# Editing a minibinder against Skp

The target was the periplasmic chaperone Skp from Maricaulaceae.

Target sequence: MRLRALFAGIVVALGAMGAAQAQSILMIDEERILTESQVGQHIAGQLETIGREIQTELEAAAGPLSEENEALQAETSALSQEAIQERPDLMQRIQQLQANAQQLERLRRVRQQELVQTERQALQPVLQTLQTVLQELVDERSATVLLDRSQVVYGADSIDVTDTVIERLNQRIQTTPVTRVRAPEGESGQ

Starting binder sequence: ESRFVRKFLKKQFEKNLKKAEKEIRKKVKNPKVAEKVIKKVKKKLRKRFDDDGAGLAPPPDPLFFDEDGNSLQEFLFLDYDDD

The predicted pose of the binder on its target:
Amino acid sequence: MRLRALFAGIVVALGAMGAAQAQSILMIDEERILTESQVGQHIAGQLETIGREIQTELEAAAGPLSEENEALQAETSALSQEAIQERPDLMQRIQQLQANAQQLERLRRVRQQELVQTERQALQPVLQTLQTVLQELVDERSATVLLDRSQVVYGADSIDVTDTVIERLNQRIQTTPVTRVRAPEGESGQ
Amino acid sequence: ESRFVRKFLKKQFEKNLKKAEKEIRKKVKNPKVAEKVIKKVKKKLRKRFDDDGAGLAPPPDPLFFDEDGNSLQEFLFLDYDDD
């Protein structure tokens, strides 16, 4: 066999390797991973419990304002606007009720941000574990691209590894600490 | 990333809307007036929810309405829509 024939064989083999190296694409549905995983359902349940506790706190704070509103409605129901405005005692109570309602609205916003931060902190170890699982799958499947379903117009079921990711996530992490974040004292309302 | 909290806030908002409707129908004897008040309150609360996710407890709103269902809030200098 001639040296040229051996060289031609090598070139064809290298070309065939290049042509056989297809792009491998994987797709996941991050929303399904978070909502259907055991740890995601755990976080959701804990956040509902914390949220209901906060709702009860806000309702308790609202009670006295609701009682004053009903009392003012009863005292003013037969009065014109002009008559109310000429009663300094009623105007003071109305203004105080408005100030108290604004204060409660600030508290509600603080409590809502506490829930948002609680979710963010609880998800941190989950997202770290998810990144590890995704890297392992990418390596195992020799994938070159990993896409989220929201970035894809169409993806065949054969590239969708969402169920595999959920199964592996469930094997590694079932719960995470879900601790209510509290706004610092002295920074309330921010 | 706030998907669980937003889902909870949406659920809580719908519960609070239903509670507000019940209270208005209980307190406002004229059904036509009650429905006008409910329409105004729901519009206001939905706007607040759309703007900043105000799904937790409805504000303790001093809701003054005349017999026709018109808000008296502007006449009493009670305005917290912007806050």

All structures and binding effects described here were computed, not measured.

## p.Gln12Ile + p.Lys19Gln + p.Lys27Gly + p.Phe77Tyr

In the binder's first helix, Gln12 lay against target Gln55, Lys19 grazed target Glu59, and Lys27 formed a salt bridge with target Glu70. Binder loop residue Phe77 brushed target Gln98.

The predicted effect of these edits was much weaker binding. No reliable pose emerged, so the starting design was kept. Removing lysines near acidic partners may have cost attraction, and glycine may have loosened the helix.

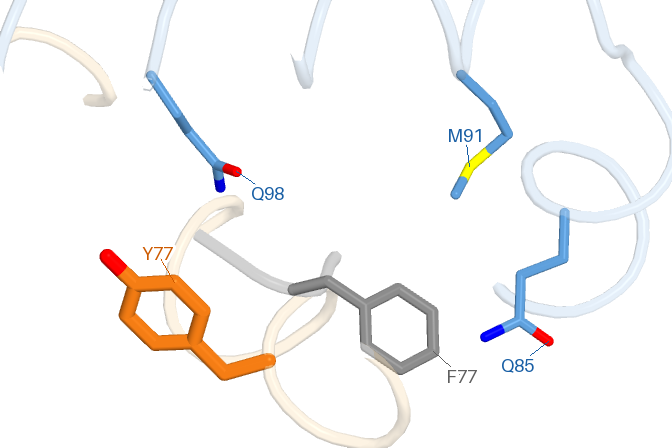
The p.Phe77Tyr site, with the old side chain gray, the new one orange, and target Gln85, Met91 and Gln98 blue. Here and below, any dashes link polar atoms that lie close in one sampled model; the text goes by what most predictions agree on, which may be fewer bonds.

## p.Arg48Val + p.Phe64Met + p.Phe65Gln + p.Asp83Gln

Arg48, in the binder's second helix, paired with target Glu105. In the binder's loops, Phe64 rested on target Leu72, Phe65 skimmed target Gln73, and Asp83 just reached target Gln102 and Arg109.

Once these edits were introduced, the modelled interaction weakened sharply, and they were dropped. The binder could not be placed with confidence, perhaps because it had lost both a charge pair and aromatic surface.

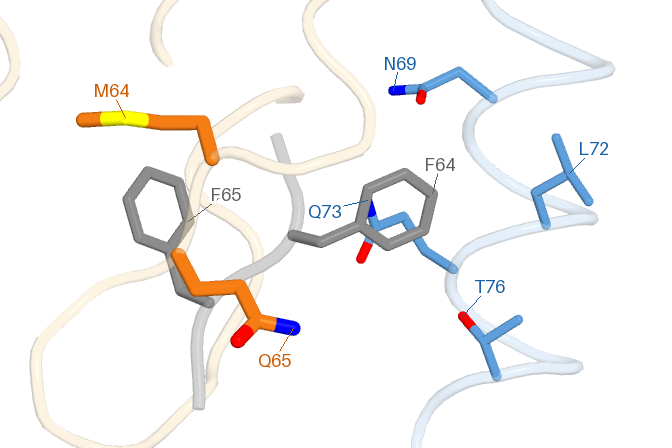
Edits p.Phe64Met + p.Phe65Gln beside target Asn69, Leu72 and Gln73.

## p.Arg3His + p.Phe4Leu + p.Val5Asn + p.Lys27Tyr

Binder Arg3 touched target Leu34, while Phe4 nestled among target Leu34, Gly40, Ile43, Ala44 and Leu47. Binder Val5 met target Leu115, Val116 and Glu119, and Lys27 paired with target Glu70.

The combination was predicted to be very unfavorable for binding and was discarded. Its pose was uncertain, but a smaller residue at position 4 and a polar one at 5 plausibly suited this largely hydrophobic patch poorly.

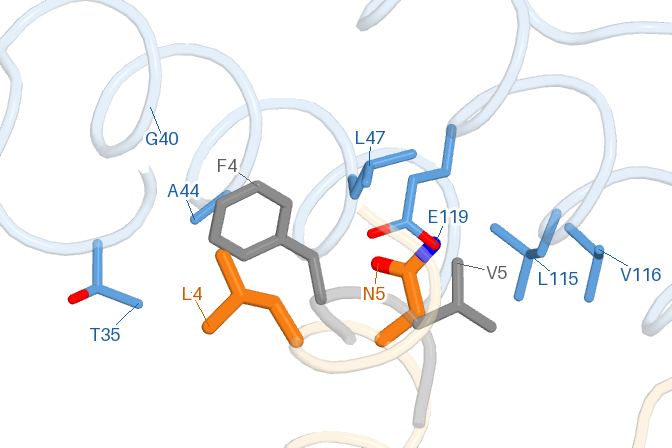
Edits p.Phe4Leu + p.Val5Asn, overlaid on the earlier pose, near target Ala44, Leu47, Leu115 and Val116.

## p.Glu1Arg + p.Phe8Ser + p.Phe75Met + p.Leu76Ala

Binder Glu1 grazed target Glu119, and Phe8, in the first helix, covered target Glu48, Gly51, Arg52 and Leu115. In the binder's third helix, Phe75 met target Gln81 and Leu76 met target Ile94.

The expected effect was weaker binding, so the starting design stayed. Binder Arg1 gained a salt bridge to target Glu30, and Met75 and Ala76 still reached the target. Ser8, however, made no lasting contact, and binder Lys11 lost its bridge to target Glu48. Losing the ring at position 8 may have outweighed the gains.

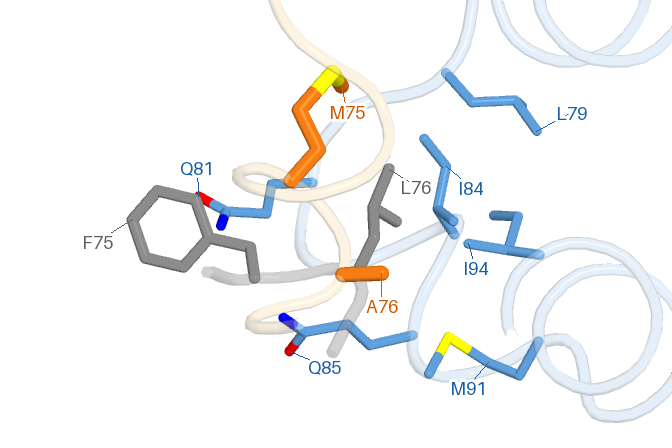
Edits p.Phe75Met + p.Leu76Ala near target Gln81, Met91 and Ile94.

## p.Gln12Lys + p.Asp52Arg

Binder Gln12 touched target Gln55. Asp52, in the binder's second helix, formed salt bridges with target Arg108 and Arg109 and a backbone hydrogen bond with target Gln112.

With both edits in place, the computed interaction weakened greatly, and neither was kept. No dependable pose was found. An arginine facing the target's arginines probably turned attraction into repulsion, although that edit was not tested alone.

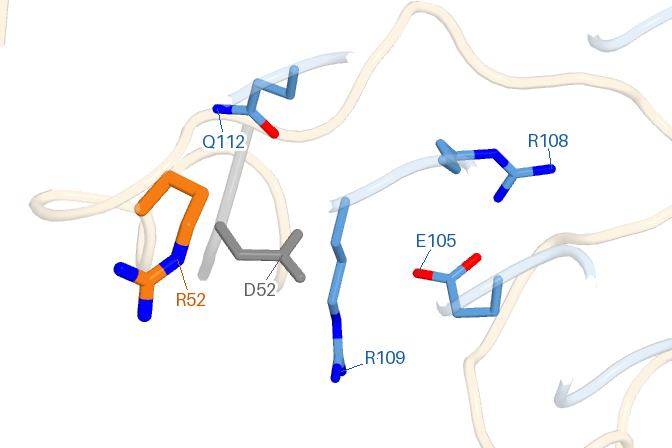
Edit p.Asp52Arg with target Glu105, Arg108, Arg109 and Gln112.

## p.Glu1Met + p.Phe8Trp + p.Leu9Gln + p.Asp83Lys

The binder's terminal Glu1 and Asp83 made only glancing contacts. Its Phe8 lay across target Glu48, Gly51, Arg52 and Leu115, and its Leu9 against target Gln112.

These edits were modelled as highly unfavorable and were set aside. Binder Gln9 hydrogen-bonded to target Gln112, but Trp8 missed target Leu115, the pose shifted, and binder Asp52 lost its backbone bond. The larger ring may have fitted less well than phenylalanine.

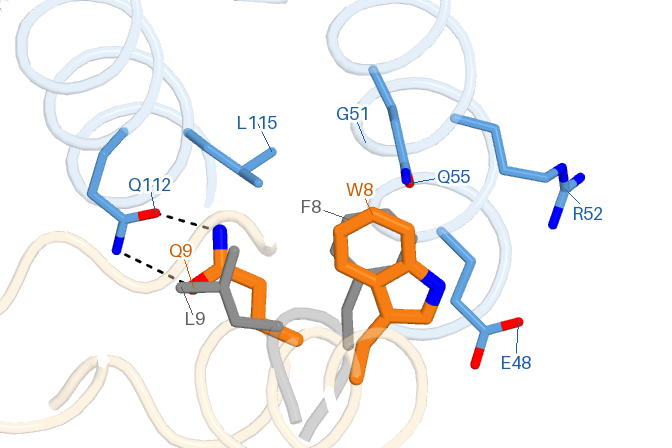
Edits p.Phe8Trp + p.Leu9Gln near target Glu48, Arg52, Gln112 and Leu115.

## p.Arg48Tyr + p.Leu56Asp + p.Pro60Phe + p.Leu78Phe

Binder Arg48 bridged to target Glu105. Among the binder's loop residues, Leu56 sat against target Leu58, Arg108 and Gln112, Leu78 touched target Gln98, and Pro60 had no stable partner.

The predicted result was far weaker binding, and the variant was abandoned. There was no trustworthy pose to inspect. Burying aspartate in place of leucine would probably be costly, as would removing the salt bridge.

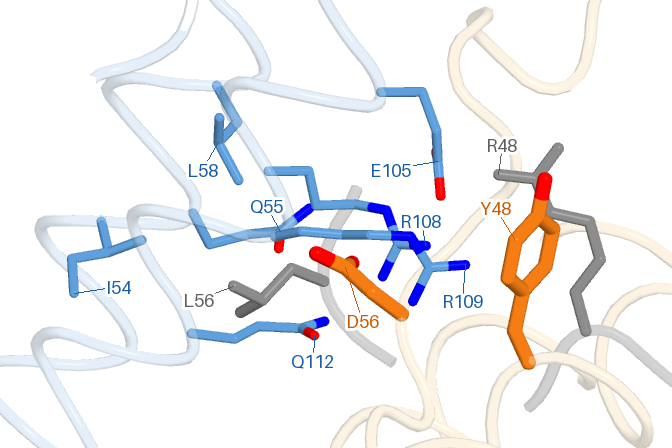
Edits p.Arg48Tyr + p.Leu56Asp near target Leu58, Glu105 and Arg108.

## p.Ser2Arg + p.Phe4Tyr + p.Phe8Ser + p.Leu56Ile

Binder Ser2 skimmed target Val116 and Glu119. The binder's Phe4 and Phe8 lay over target Gly40 and Gly51, respectively, and its Leu56 met target Leu58.

Once these edits were made, the predicted interaction weakened severely, and none was retained. Placement was unreliable. Tyrosine's hydroxyl may have been hard to accommodate in a nonpolar site, while serine again removed the ring at position 8.

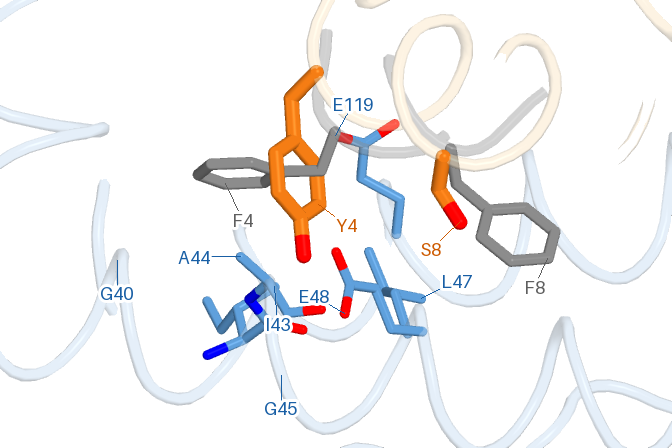
Edits p.Phe4Tyr + p.Phe8Ser, overlaid on the earlier pose, with target Gly40, Ala44, Leu47 and Glu48.

## p.Arg3Leu + p.Phe13Val + p.Leu17Lys + p.Leu72Asn

Binder Arg3 touched target Leu34 and made a backbone hydrogen bond with target Glu119. The binder's helical Phe13, Leu17 and Leu72 had no persistent target contacts.

This set was predicted to be roughly neutral for binding and was not adopted. Binder Leu3 kept the backbone bond and spread over target Glu31, Leu34 and Thr35. However, the pose shifted, and binder Gln12 and Lys27 lost their partners, so gains and losses may have cancelled.

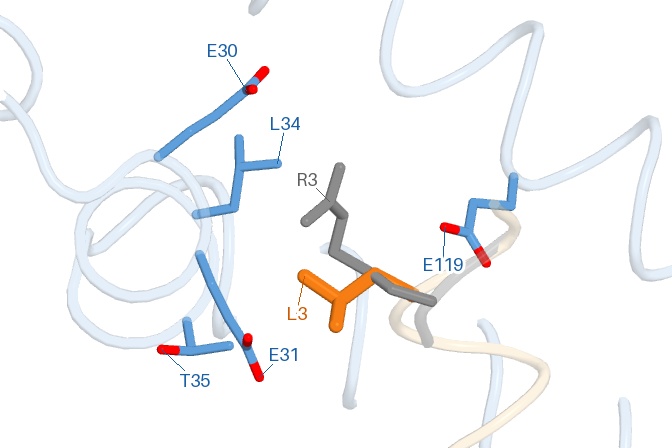
Edit p.Arg3Leu beside target Glu31, Leu34, Thr35 and Glu119.

## p.Gln12Ser + p.Arg48Trp

Binder Gln12 leaned on target Gln55, and binder Arg48 paired with target Glu105, close to the like charge of target Arg108.

The computed effect was much weaker binding, leaving the starting design in place. Binder Ser12 hydrogen-bonded to target Gln55, but Trp48 found no steady partner and the pose moved. The salt bridge may have been worth more than relief from the nearby positive charge.

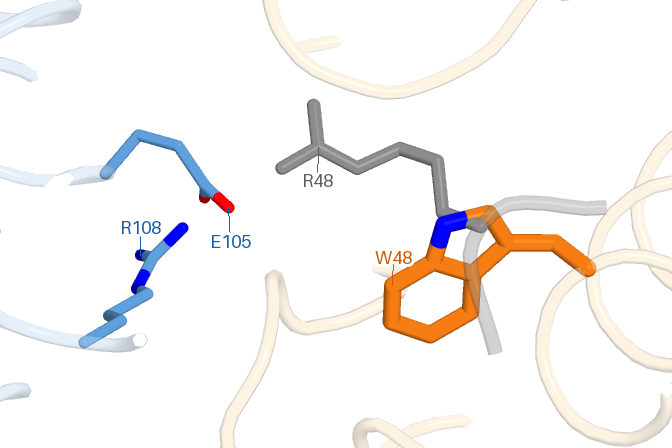
Edit p.Arg48Trp with target Glu105 and Arg108.

## p.Arg3Leu + p.Gln73Phe

Binder Arg3 rested on target Leu34, whereas Gln73, in the binder's third helix, had no regular contact.

Once this pair was introduced, the modelled interaction strengthened, and the variant became the best design so far. Binder Leu3 again covered target Glu31, Leu34 and Thr35, while Phe73 reached target Ile84 and Ile94. Since p.Arg3Leu had appeared in a neutral variant, the new ring on hydrophobic surface was the likelier contributor, though neither edit was isolated.

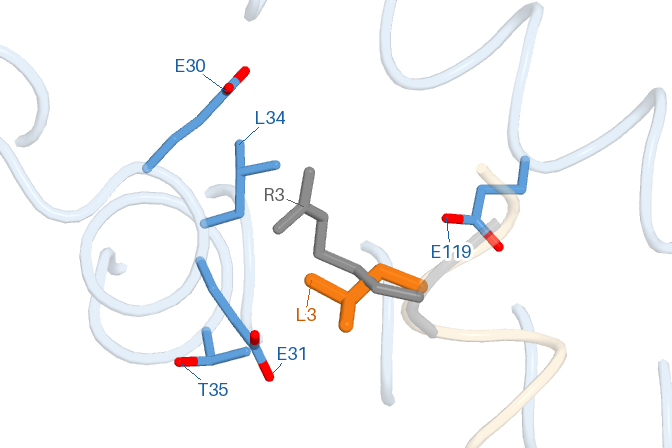
Edit p.Arg3Leu near target Glu31, Leu34 and Thr35.

## p.Pro62Leu + p.Asp68Asn + p.Glu74Phe + p.Phe75Asp

In the binder's long loop, Pro62 brushed target Asn69 and Leu97, and Asp68 had no steady partner. In its third helix, Glu74 grazed target Gln98 and Phe75 lay against it.

The edits were predicted to be favorable for binding, and all were carried forward. None of the new side chains held a target contact. Binder Phe64 moved from target Leu72 to Asn69, and binder Phe73 gained target Asn69 and Leu97. Any benefit seemed indirect, and the contacts did not clearly explain it.

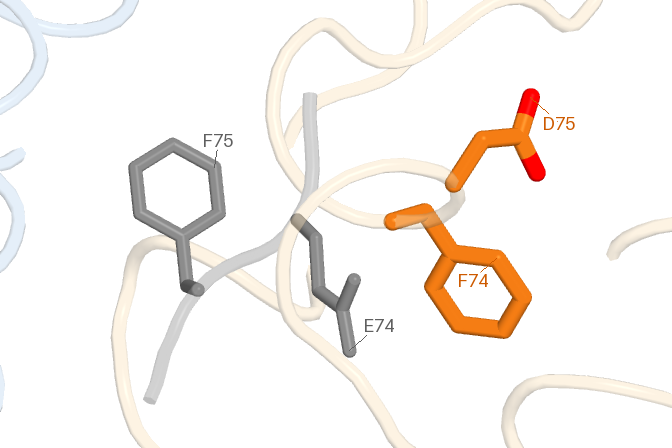
Edits p.Glu74Phe + p.Phe75Asp, with the old binder overlaid on the new pose and no target residue near enough to draw.

## p.Lys32Glu + p.Ala57Val + p.Phe65Tyr + p.Leu78Pro

Binder loop residue Ala57 made a backbone hydrogen bond with target Gln55. In the best design so far, Lys32, Phe65 and Leu78 lacked stable target contacts.

The expected effect was stronger binding, and all four edits were kept. Binder Val57 preserved the bond and added packing against target Leu58 and Glu59. Binder Tyr65 only brushed target Gln73, while Glu32 and Pro78 remained unengaged. Valine's branched side chain may have filled space that alanine left open, though the other edits could have helped.

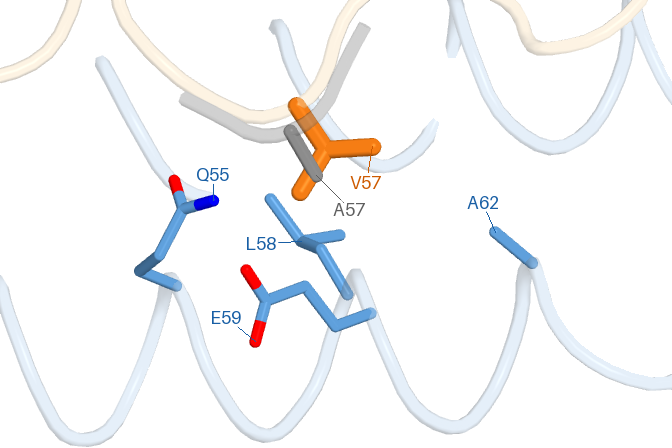
Edit p.Ala57Val beside target Gln55, Leu58 and Glu59.

## p.Val57Ala + p.Phe73Gln

These edits restored two starting residues. Binder Val57 had been touching target Leu58 and Glu59, and binder Phe73 had been resting on target Leu97.

After the reversions, the predicted interaction weakened, so Val57 and Phe73 stayed. Binder Ala57 kept only the backbone bond, binder Gln73 lost contact, and binder Pro60 came away from target Leu65 and Leu104. This suggested that nonpolar bulk mattered at one or both positions.

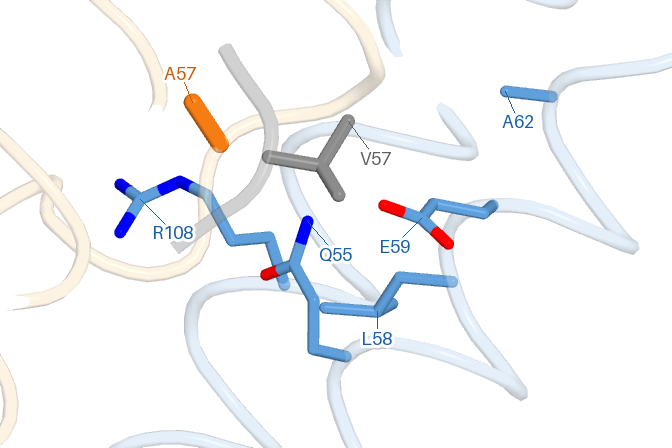
Edit p.Val57Ala with target Gln55, Leu58, Glu59 and Arg108.

## p.Glu1His + p.Val57Arg + p.Phe64Leu + p.Phe77Tyr

Binder Glu1 skimmed target Glu119, and Val57 met target Leu58 and Glu59. Binder Phe64 now lay on target Leu65, Ser66, Asn69 and Leu97, and Phe77 on target Ile94, Gln95 and Gln98.

The set was computed to be strongly unfavorable and was rejected. Binder His1 stayed peripheral, Arg57 moved to target Leu104 without the backbone bond, Leu64 disengaged, and Tyr77 merely grazed target Glu105. Packing lost at several sites probably added up.

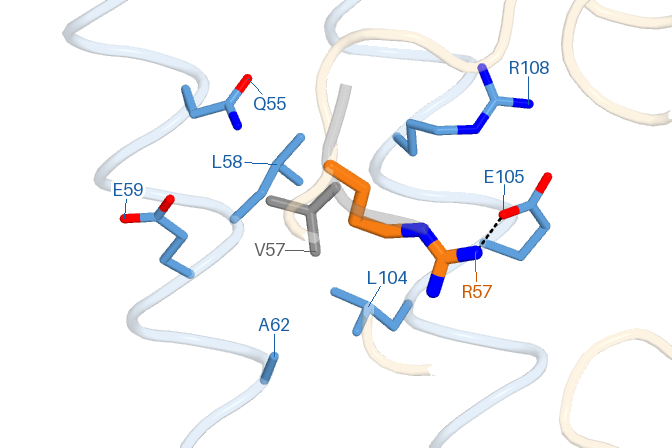
Edit p.Val57Arg near target Leu58, Glu59 and Leu104.

## The resulting design

The best design carried p.Arg3Leu + p.Lys32Glu + p.Ala57Val + p.Pro62Leu + p.Phe65Tyr + p.Asp68Asn + p.Gln73Phe + p.Glu74Phe + p.Phe75Asp + p.Leu78Pro. It was predicted to bind far better than the start, with a confidently modelled interface.

Final binder sequence: ESLFVRKFLKKQFEKNLKKAEKEIRKKVKNPEVAEKVIKKVKKKLRKRFDDDGAGLVPPPDLLFYDENGNSLFFDLFPDYDDD

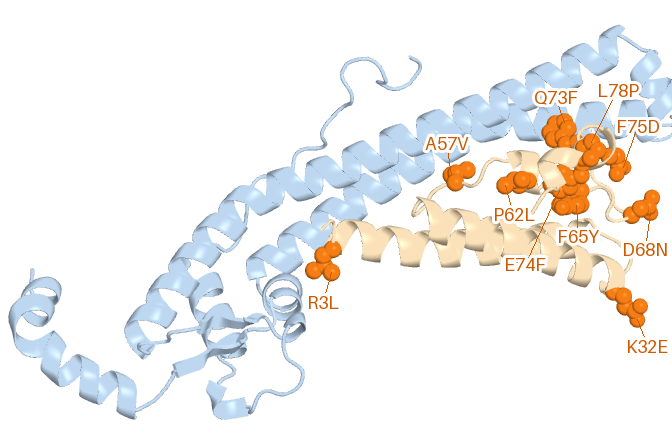
The final complex, with the target pale blue, the binder pale orange and the changed side chains as orange spheres.

## What this target wants from a binder

The predictions favored a hydrophobic start to the binder's first helix: Phe4 against target Leu34, Ile43 and Leu47, Val5 against target Leu115 and Val116, and Phe8 over target Gly51. Leucine was accommodated at position 3. In the second helix they favored complementary charges, with Arg48 facing target Glu105 and Asp52 facing target Arg108 and Arg109.

Further along, they favored aliphatic Leu56 and Val57 around target Leu58, and phenylalanines at binder positions 64, 73 and 77 on the surface containing target Leu65, Ile94 and Leu97.

They disfavored variants that removed or reversed those charges, placed charged residues at 56 or 57, or replaced the rings at 4, 8, 64 or 77, even with similar side chains. Because the edits always came in groups, each preference remained an inference.